We started from a 115-residue nanobody designed against an archaeal protein, RNase P component 2. Every structure and every effect on binding described here came from computation, and none was measured.

The target sequence: MKKIKRHRYIYFEVSYVEDSLFCTHPELIQTIQKQTYKLYSKSTKELGLWVIYFDGTIGILKCYHKEKENVIKLLQSLTKIGIKTVIITTYKTSGTIQGISKKKLNYTH

The starting nanobody: QLQLVESGGGLVQAGGSMRLSCAASRNSSIIPMGWHRQAPGKQRELVAKIASDRTLTADSVKGRFTISRDNTKNTVYLQMNSLKVEDTAVYYCAARDDDTLGEYWGQGTQVTVSS

Folding the sequences together gives this model.
């Protein structure tokens, strides 16, 4: 019998001290994989963890809904990505990517 | 919508101190907030950012400027010490709304450092 696993989408932002050195999508993934193992002795696959979108500052991450708090704690624990000192801020979660897309449409200044 | 109001700017002599305040229109205890500045003819640059209990400070002001937050007042502060003429700029408070993900900016407050 197959279990259907529910997912959550987590919005996050990476803040940098230096404006000229943004981390890449592969660097972020590698860092998350190492931290997942360090904190939980698990792979990102076991958390259902996938980086859906990342442009260097704003990102969207998917995980199993029951792992949401573990993944938020993981993200907030990251102080460096490669050589870059960062703060990662997590935002409102959503059960659908459509909710995420609506929020991105409100980028204004 | 999230509204940000800066205050505390003005004229100060080099070597002096000044504190800027940024009041948020709603509970901002978990919202990352930061200070940016723009000097005449220059690009806007990050000065300091606070998220939860962690801070980032630009190298150009490290050791002189300190960002802090009073969650009971929904207010973020920028303490500026040992001010230099090159710190003269319009200082803007910025935050990203955790509901809309839109980035919001205050109106700016002028800081002028005289020799």
């Amino acid at each position: 019998m197959k279990k259907i696993k529910r997912h959550r989408y987590i919005y996050f932002e990476v803040s940098y001290v230096e404006d000229s050195l943004f981390c890449t999508h592969p660097e972020l993934i590698q860092t998350i994989q190492k931290q997942t193992y360090k904190l939980y002795s698990k792979s990102t696959k076991e958390l259902g963890l996938w980086v859906i979108y990342f442009d260097g500052t704003i990102g969207i991450l998917k995980c199993y809904h029951k792992e949401k708090e573990n993944v938020i704690k993981l993200l907030q624990s990251l102080t460096k990505i490669g050589i870059k000192t960062v703060i990662i801020t997590t935002y409102k979660t959503s059960g659908t990517i459509q909710g995420i897309s609506k929020k991105k449409l409100n980028y204004t200044h | 919508q999230l509204q940000l109001v800066e205050s505390g700017g003005g004229l100060v002599q080099a070597g002096g101190s000044m504190r800027l305040s940024c009041a948020a229109s709603r509970n901002s205890s978990i919202i990352p907030m930061g200070w940016h500045r723009q000097a005449p003819g220059k690009q806007r640059e990050l000065v300091a950012k606070i998220a939860s209990d962690r801070t980032l400070t630009a190298d150009s002001v490290k050791g002189r400027f300190t960002i802090s937050r009073d969650n009971t007042k929904n207010t973020v502060y920028l303490q500026m010490n040992s001010l230099k003429v090159e710190d003269t700029a319009v200082y803007y408070c910025a935050a990203r709304d955790d509901d809309t993900l839109g980035e919001y900016w205050g109106q700016g407050t002028q800081v002028t450092v005289s020799s």

Positions are numbered sequentially along each chain, without an antibody numbering scheme. The nanobody lay across the target's strands and used all three of its binding loops, the CDRs. In CDR1, P32 rested against target T89 and Y91. In CDR2, K49 formed a salt bridge with target E13 and a hydrogen bond to S15, R54 bonded to the target backbone at L78 and V86, and L56 covered target S15, Y16, V17 and I87. In CDR3, R96, D98 and L101 gathered around target Y91, while R96 and D99 paired with the opposite charges of target E13 and K92, respectively.

## Round 1: I to P at position 31

Relative to the starting design, I to P at position 31 seemed to leave predicted complex formation about the same. Neither side chain kept a steady contact with the target from this CDR1 position. Elsewhere, binder R54 gained a hydrogen bond to target Q76, as did binder D98 and D99 to target K92, but with no evident benefit. The starting design remained the current lead.

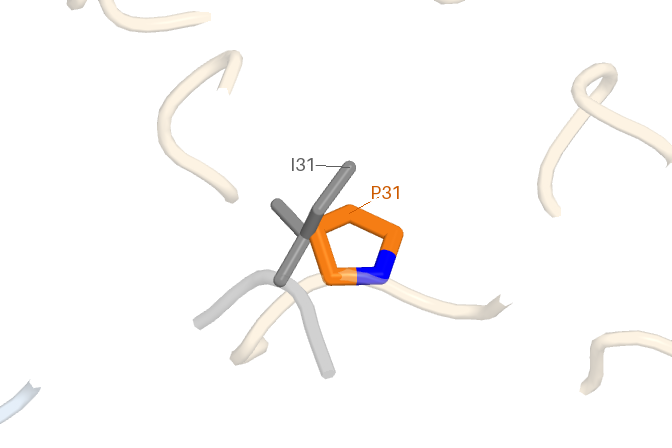
I to P at position 31, with the old side chain in gray and the new one in orange; target residues, blue in the close-ups, are too distant to appear here. In every panel, a dashed line is a polar contact in that particular model; the discussion ignores those that don't recur across predictions.

## Round 2: T to S at position 100

T to S at position 100, in CDR3, was expected to leave the complex essentially unchanged. Threonine only grazed target K103 and K104, and serine, which keeps the hydroxyl but lacks the methyl group, grazed K104. That methyl probably contributed little, and we stayed with threonine.

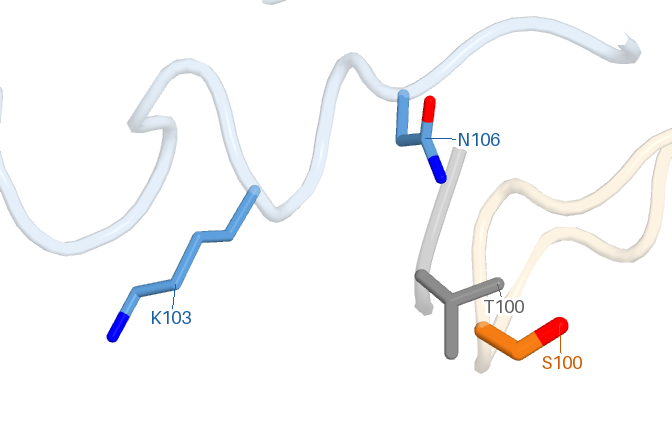
T to S at position 100, with target K103 and N106.

## Round 3: P to A at position 32

The variant with P to A at position 32 was predicted to bind more tightly than the current lead. Alanine made lighter contact with target T89 and Y91 than proline had, but its neighbor I31 now settled against both. Binder D98 also gained a hydrogen bond to the backbone of target K92, while binder R54 lost its bonds to target L78 and V86. Removing the proline ring may have let CDR1 sit more comfortably on the strand. This variant became the current lead.

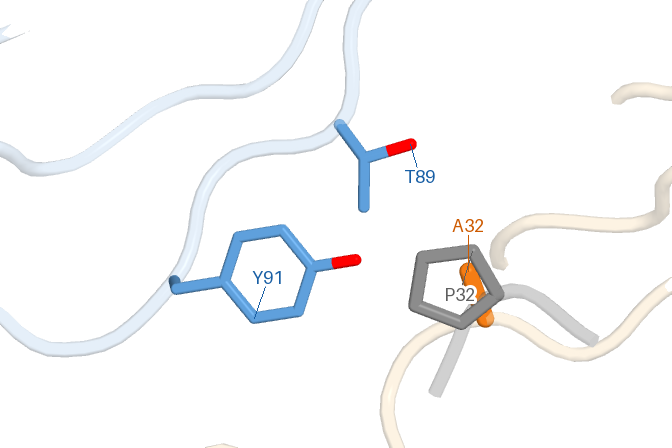
P to A at position 32, with target T89 and Y91.

## Round 4: A to V at position 51

Following A to V at position 51, modelled binding was enhanced. This CDR2 alanine had scarcely reached target I87 and T89, whereas valine sat against both. Residues two apart on a strand point the same way, so these two offer a shared, partly nonpolar surface, which valine's extra methyl groups plausibly covered better. We carried V51 forward with A32.

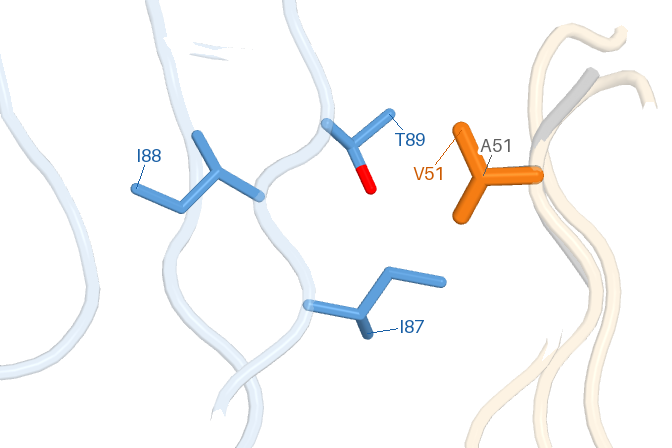
A to V at position 51, with target I87, I88 and T89.

## Round 5: K to R at position 49

With K to R at position 49, the nanobody was expected to bind less tightly. Arginine kept the salt bridge to target E13 and the hydrogen bond to S15, and even added a bond to Y91, so the contacts did not explain the loss. Perhaps its broad guanidinium group fitted less easily than lysine's compact amine. Lysine stayed.

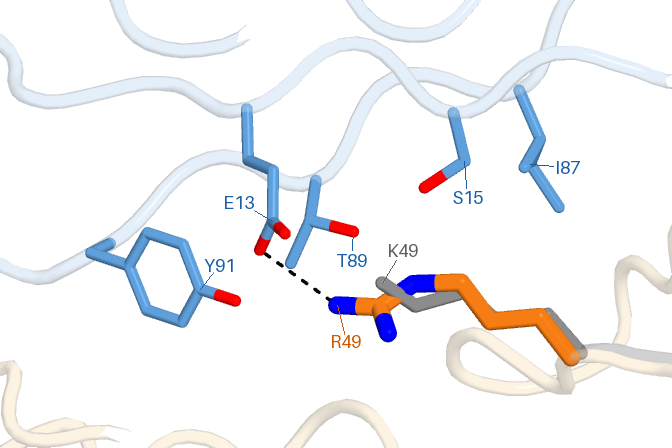
K to R at position 49, with target E13, S15, I87, T89 and Y91.

## Round 6: D to I at position 98

Relative to the current lead, D to I at position 98 seemed, in the prediction, to strongly disfavor complex formation. The CDR3 aspartate had lain against target Y91 and K92 and bonded to the K92 backbone. The variant could not be placed reliably, so we had no new contacts to read. A branched, nonpolar side chain may be a poor neighbor for that exposed backbone. We kept D98.

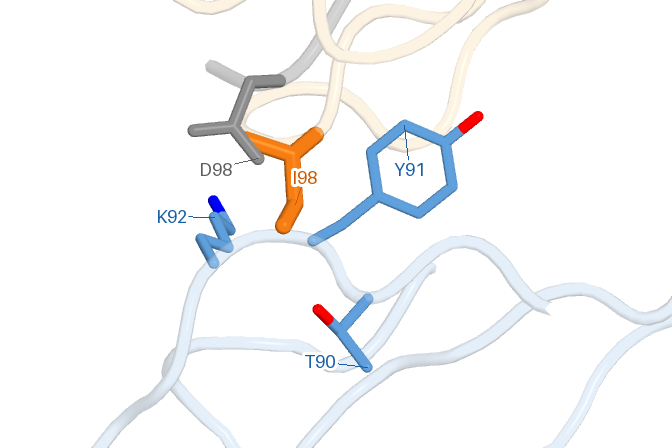
D to I at position 98, with the variant laid onto the earlier design's pose beside target T90, Y91 and K92.

## Round 7: A to I at position 32

A to I at position 32 was expected to weaken the complex greatly. Where alanine had brushed target T89 and Y91, isoleucine met E13, and the nanobody shifted. Binder L46 reached target V17, but binder K49 lost its links to target E13 and S15, and binder R54 no longer rested on target Q76. The added bulk apparently could not fit within the original arrangement, and alanine remained.

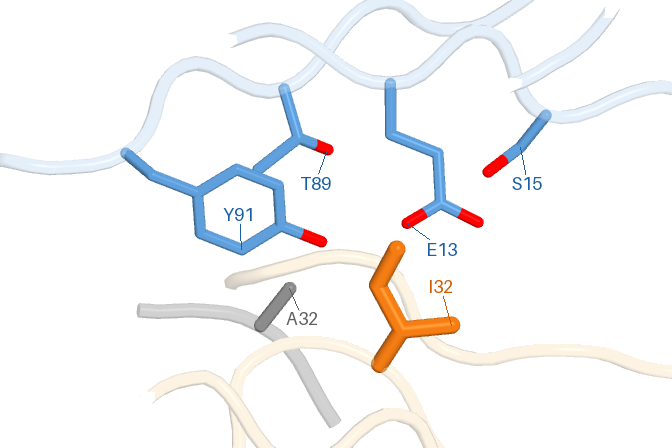
A to I at position 32, with target E13, S15, T89 and Y91.

## Round 8: K to S at position 49

The variant with K to S at position 49 was predicted to bind far less tightly than the current lead. It gave no trustworthy pose. Serine is uncharged and much shorter than lysine, so it presumably could neither pair with target E13 nor reach S15 as lysine had. The replacement was dropped.

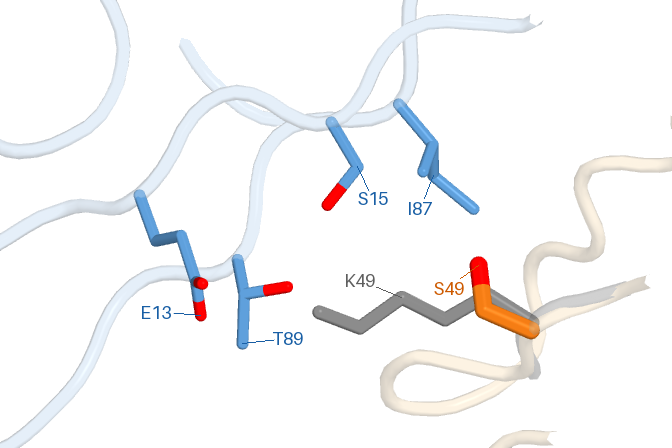
K to S at position 49, with the variant laid onto the earlier design's pose beside target E13, S15, I87 and T89.

## Round 9: R to I at position 54

Following R to I at position 54, computed binding was sharply reduced. In the current lead, this CDR2 arginine spanned a target helix and strand, bonding to the backbone of Q76 and I88 and lying along Q76 and I87. The variant's placement was uncertain, but isoleucine has neither that reach nor side-chain hydrogen bond donors, which may account for the loss. Arginine was retained.

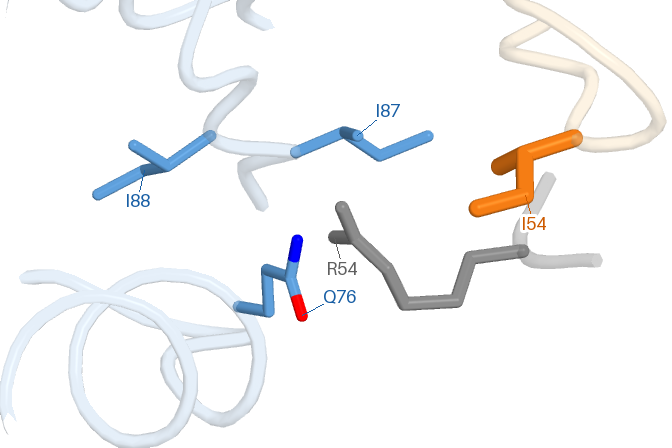
R to I at position 54, with target Q76, I87 and I88.

## Round 10: I to P at position 31

With I to P at position 31, now made alongside A32 and V51, the nanobody was expected to bind more tightly. Isoleucine had contacted target T89 and Y91. Proline kept Y91, and binder A32 closed in on target T89. Because proline restricts the backbone, it may have held CDR1 in a shape suited to this strand. The same replacement had made little difference in round 1, so its value depended on the rest of the binder. P31 joined the current lead.

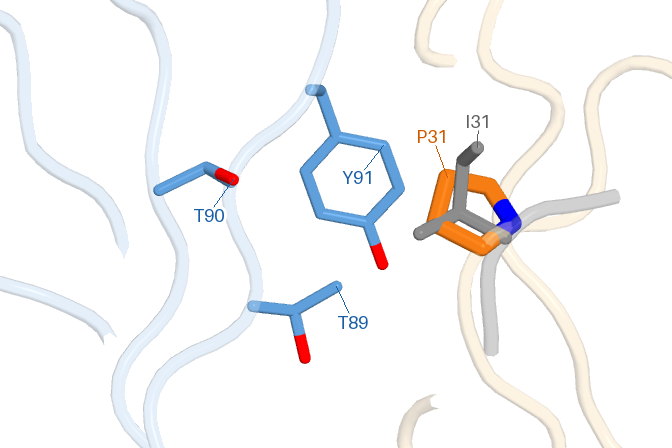
I to P at position 31, with target T89, T90 and Y91.

## Round 11: P to Q at position 31

Relative to the current lead, P to Q at position 31 appeared to heavily disfavor the modelled complex. Glutamine traded proline's contact with target Y91 for one with T89 and a hydrogen bond to the T90 backbone. Binder K49 and R96 gained contact with target S15 and E13, respectively, but binder A32 lost its seat on target T89, and binder D98 let go of target K92. The gains apparently could not offset that disruption, so proline stayed.

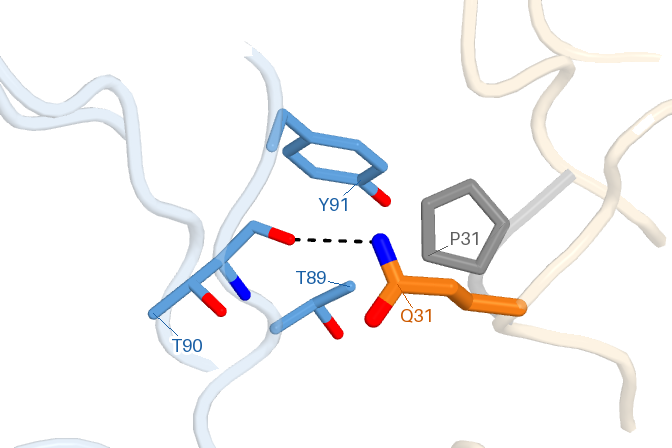
P to Q at position 31, with target T89, T90 and Y91.

## Round 12: T to L at position 57

T to L at position 57, in CDR2, was expected to leave the complex about as strong as before. Both side chains only skimmed V17, in a target loop, and the neighboring binder L56 lost contact with target S15 and Y16. The more hydrophobic residue seemed to find little to cover, and we kept threonine.

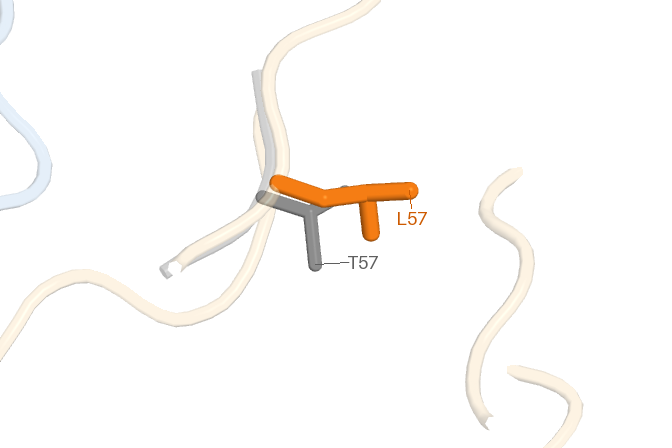
T to L at position 57, with no target residue near enough to be drawn.

## Round 13: T to Y at position 57

The variant with T to Y at position 57 was predicted to bind about as tightly as the current lead. Even an aromatic ring made only the same glancing contact with target V17, while binder L56 slipped off target S15. Three quite different side chains had now fared alike, suggesting a tolerant position at the rim of the interface. The current lead was unchanged.

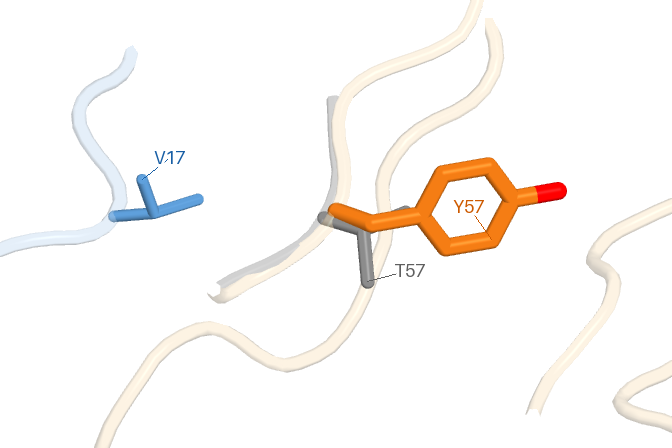
T to Y at position 57, with target V17.

## Round 14: V to I at position 51

Following V to I at position 51, predicted binding fell steeply. Isoleucine lay against target I87 and T89 just as valine had, so the contacts offered no explanation. Taken with round 4, the result suggested a narrow size preference, with alanine too small and isoleucine one carbon too large. We held on to valine.

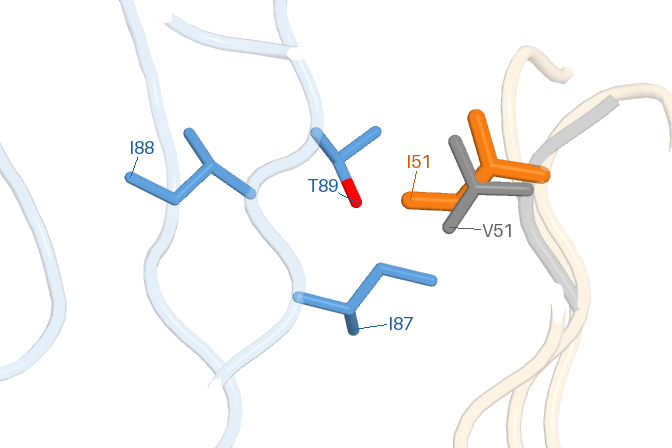
V to I at position 51, with target I87, I88 and T89.

## Round 15: K to D at position 49

With K to D at position 49, the nanobody was expected to bind much less tightly. No dependable pose emerged. Lysine had engaged target E13 and S15, whereas aspartate would bring a short, negative side chain toward the equally negative E13. Since neutral serine had also fared badly, losing the salt bridge may have been enough even without repulsion. K49 stayed in place.

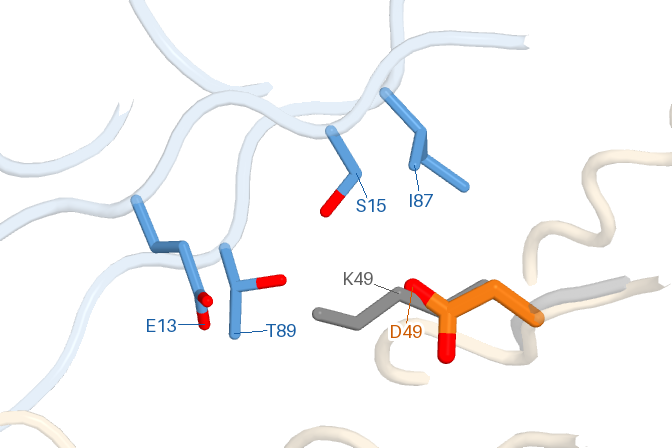
K to D at position 49, with the variant laid onto the earlier design's pose beside target E13, S15, I87 and T89.

## Round 16: A to R at position 32

Relative to the current lead, A to R at position 32 was predicted to strongly disfavor complex formation. Alanine had simply rested on target T89. Arginine formed a salt bridge with target E13 and hydrogen bonds to S15, T89 and Y91, but the nanobody moved. Despite new contacts from binder L46, R96 and L101, binder P31 left target Y91, and binder K49 lost target E13 and S15. As with isoleucine, a large residue here seemed to displace K49 from its partners. We kept alanine.

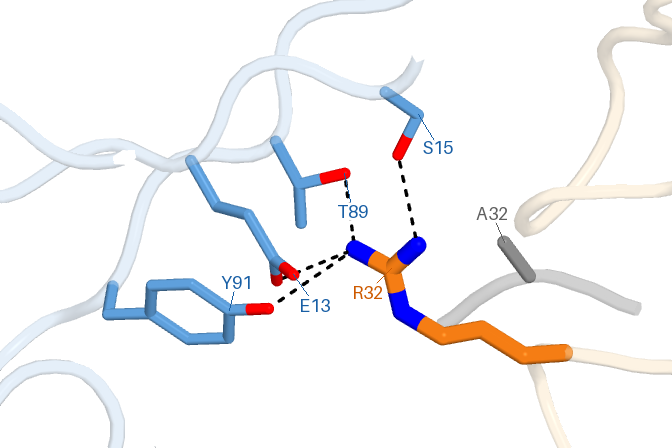
A to R at position 32, with target E13, S15, T89 and Y91.

## Round 17: D to Q at position 98

D to Q at position 98 was expected to leave the strength of the complex roughly unchanged. Like aspartate, glutamine lay against target Y91 and bonded to the K92 backbone, here through its own backbone. Binder A58 also gained contact with target V17. The negative charge therefore looked dispensable, although the earlier isoleucine result suggested that polarity or shape mattered. Aspartate stayed in the current lead.

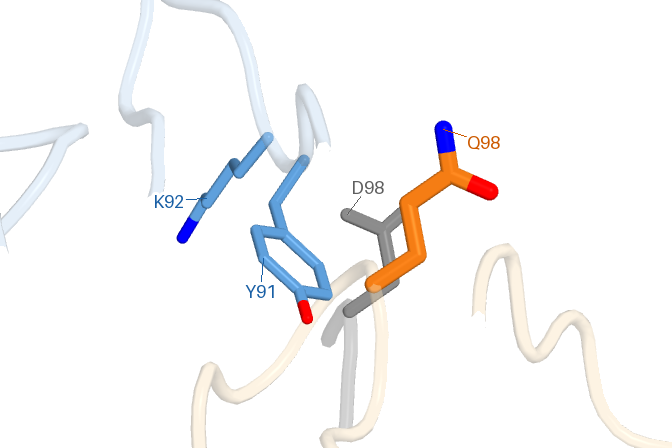
D to Q at position 98, with target Y91 and K92.

## Round 18: P to A at position 31

The variant with P to A at position 31 was computed to bind far less tightly than the current lead. Alanine still touched target Y91, although binder D98 no longer lay against that tyrosine. So small a change in contacts hardly explained so large a loss. It was consistent, though, with proline shaping the loop in a way that alanine and glutamine could not. Proline was kept.

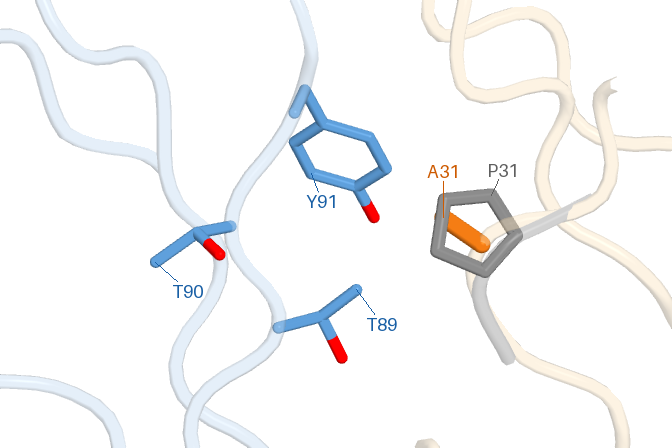
P to A at position 31, with target T89, T90 and Y91.

## The final design and what the target wants

The best design overall came from round 10 and was predicted to bind far better than the start. It combined I to P at position 31, P to A at position 32 and A to V at position 51.

Its sequence: QLQLVESGGGLVQAGGSMRLSCAASRNSSIPAMGWHRQAPGKQRELVAKIVSDRTLTADSVKGRFTISRDNTKNTVYLQMNSLKVEDTAVYYCAARDDDTLGEYWGQGTQVTVSS

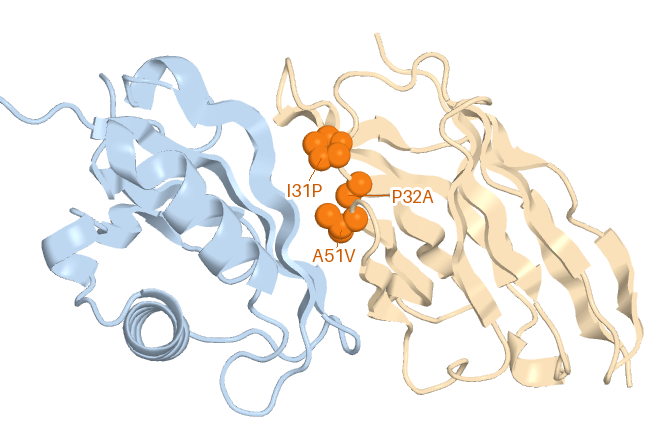
The whole final complex, with the target in pale blue, the binder in pale orange and the side chains that differ from the start as orange spheres.

The predictions favored a binder that covers the target strand at I87, T89 and Y91 with compact nonpolar side chains: proline at 31, alanine at 32 and valine at 51. Around that patch they favored polar anchors, namely lysine at 49 for target E13 and S15, arginine at 54 for the target backbone at Q76 and I88, and aspartate or glutamine at 98 beside target Y91 and K92. Binder L56, R96, D99 and L101 also took part in the confidently modelled final interface but were never varied, while positions 57 and 100 tolerated the replacements tried.

The predictions argued against bulk at 32, going beyond valine's size at 51, isoleucine at 54 or 98, and giving up P31 once A32 and V51 were present. They also argued against replacing K49, where even arginine fell short. On this surface, a close fit that preserved the polar anchors fared better than a larger side chain with extra hydrogen bonds.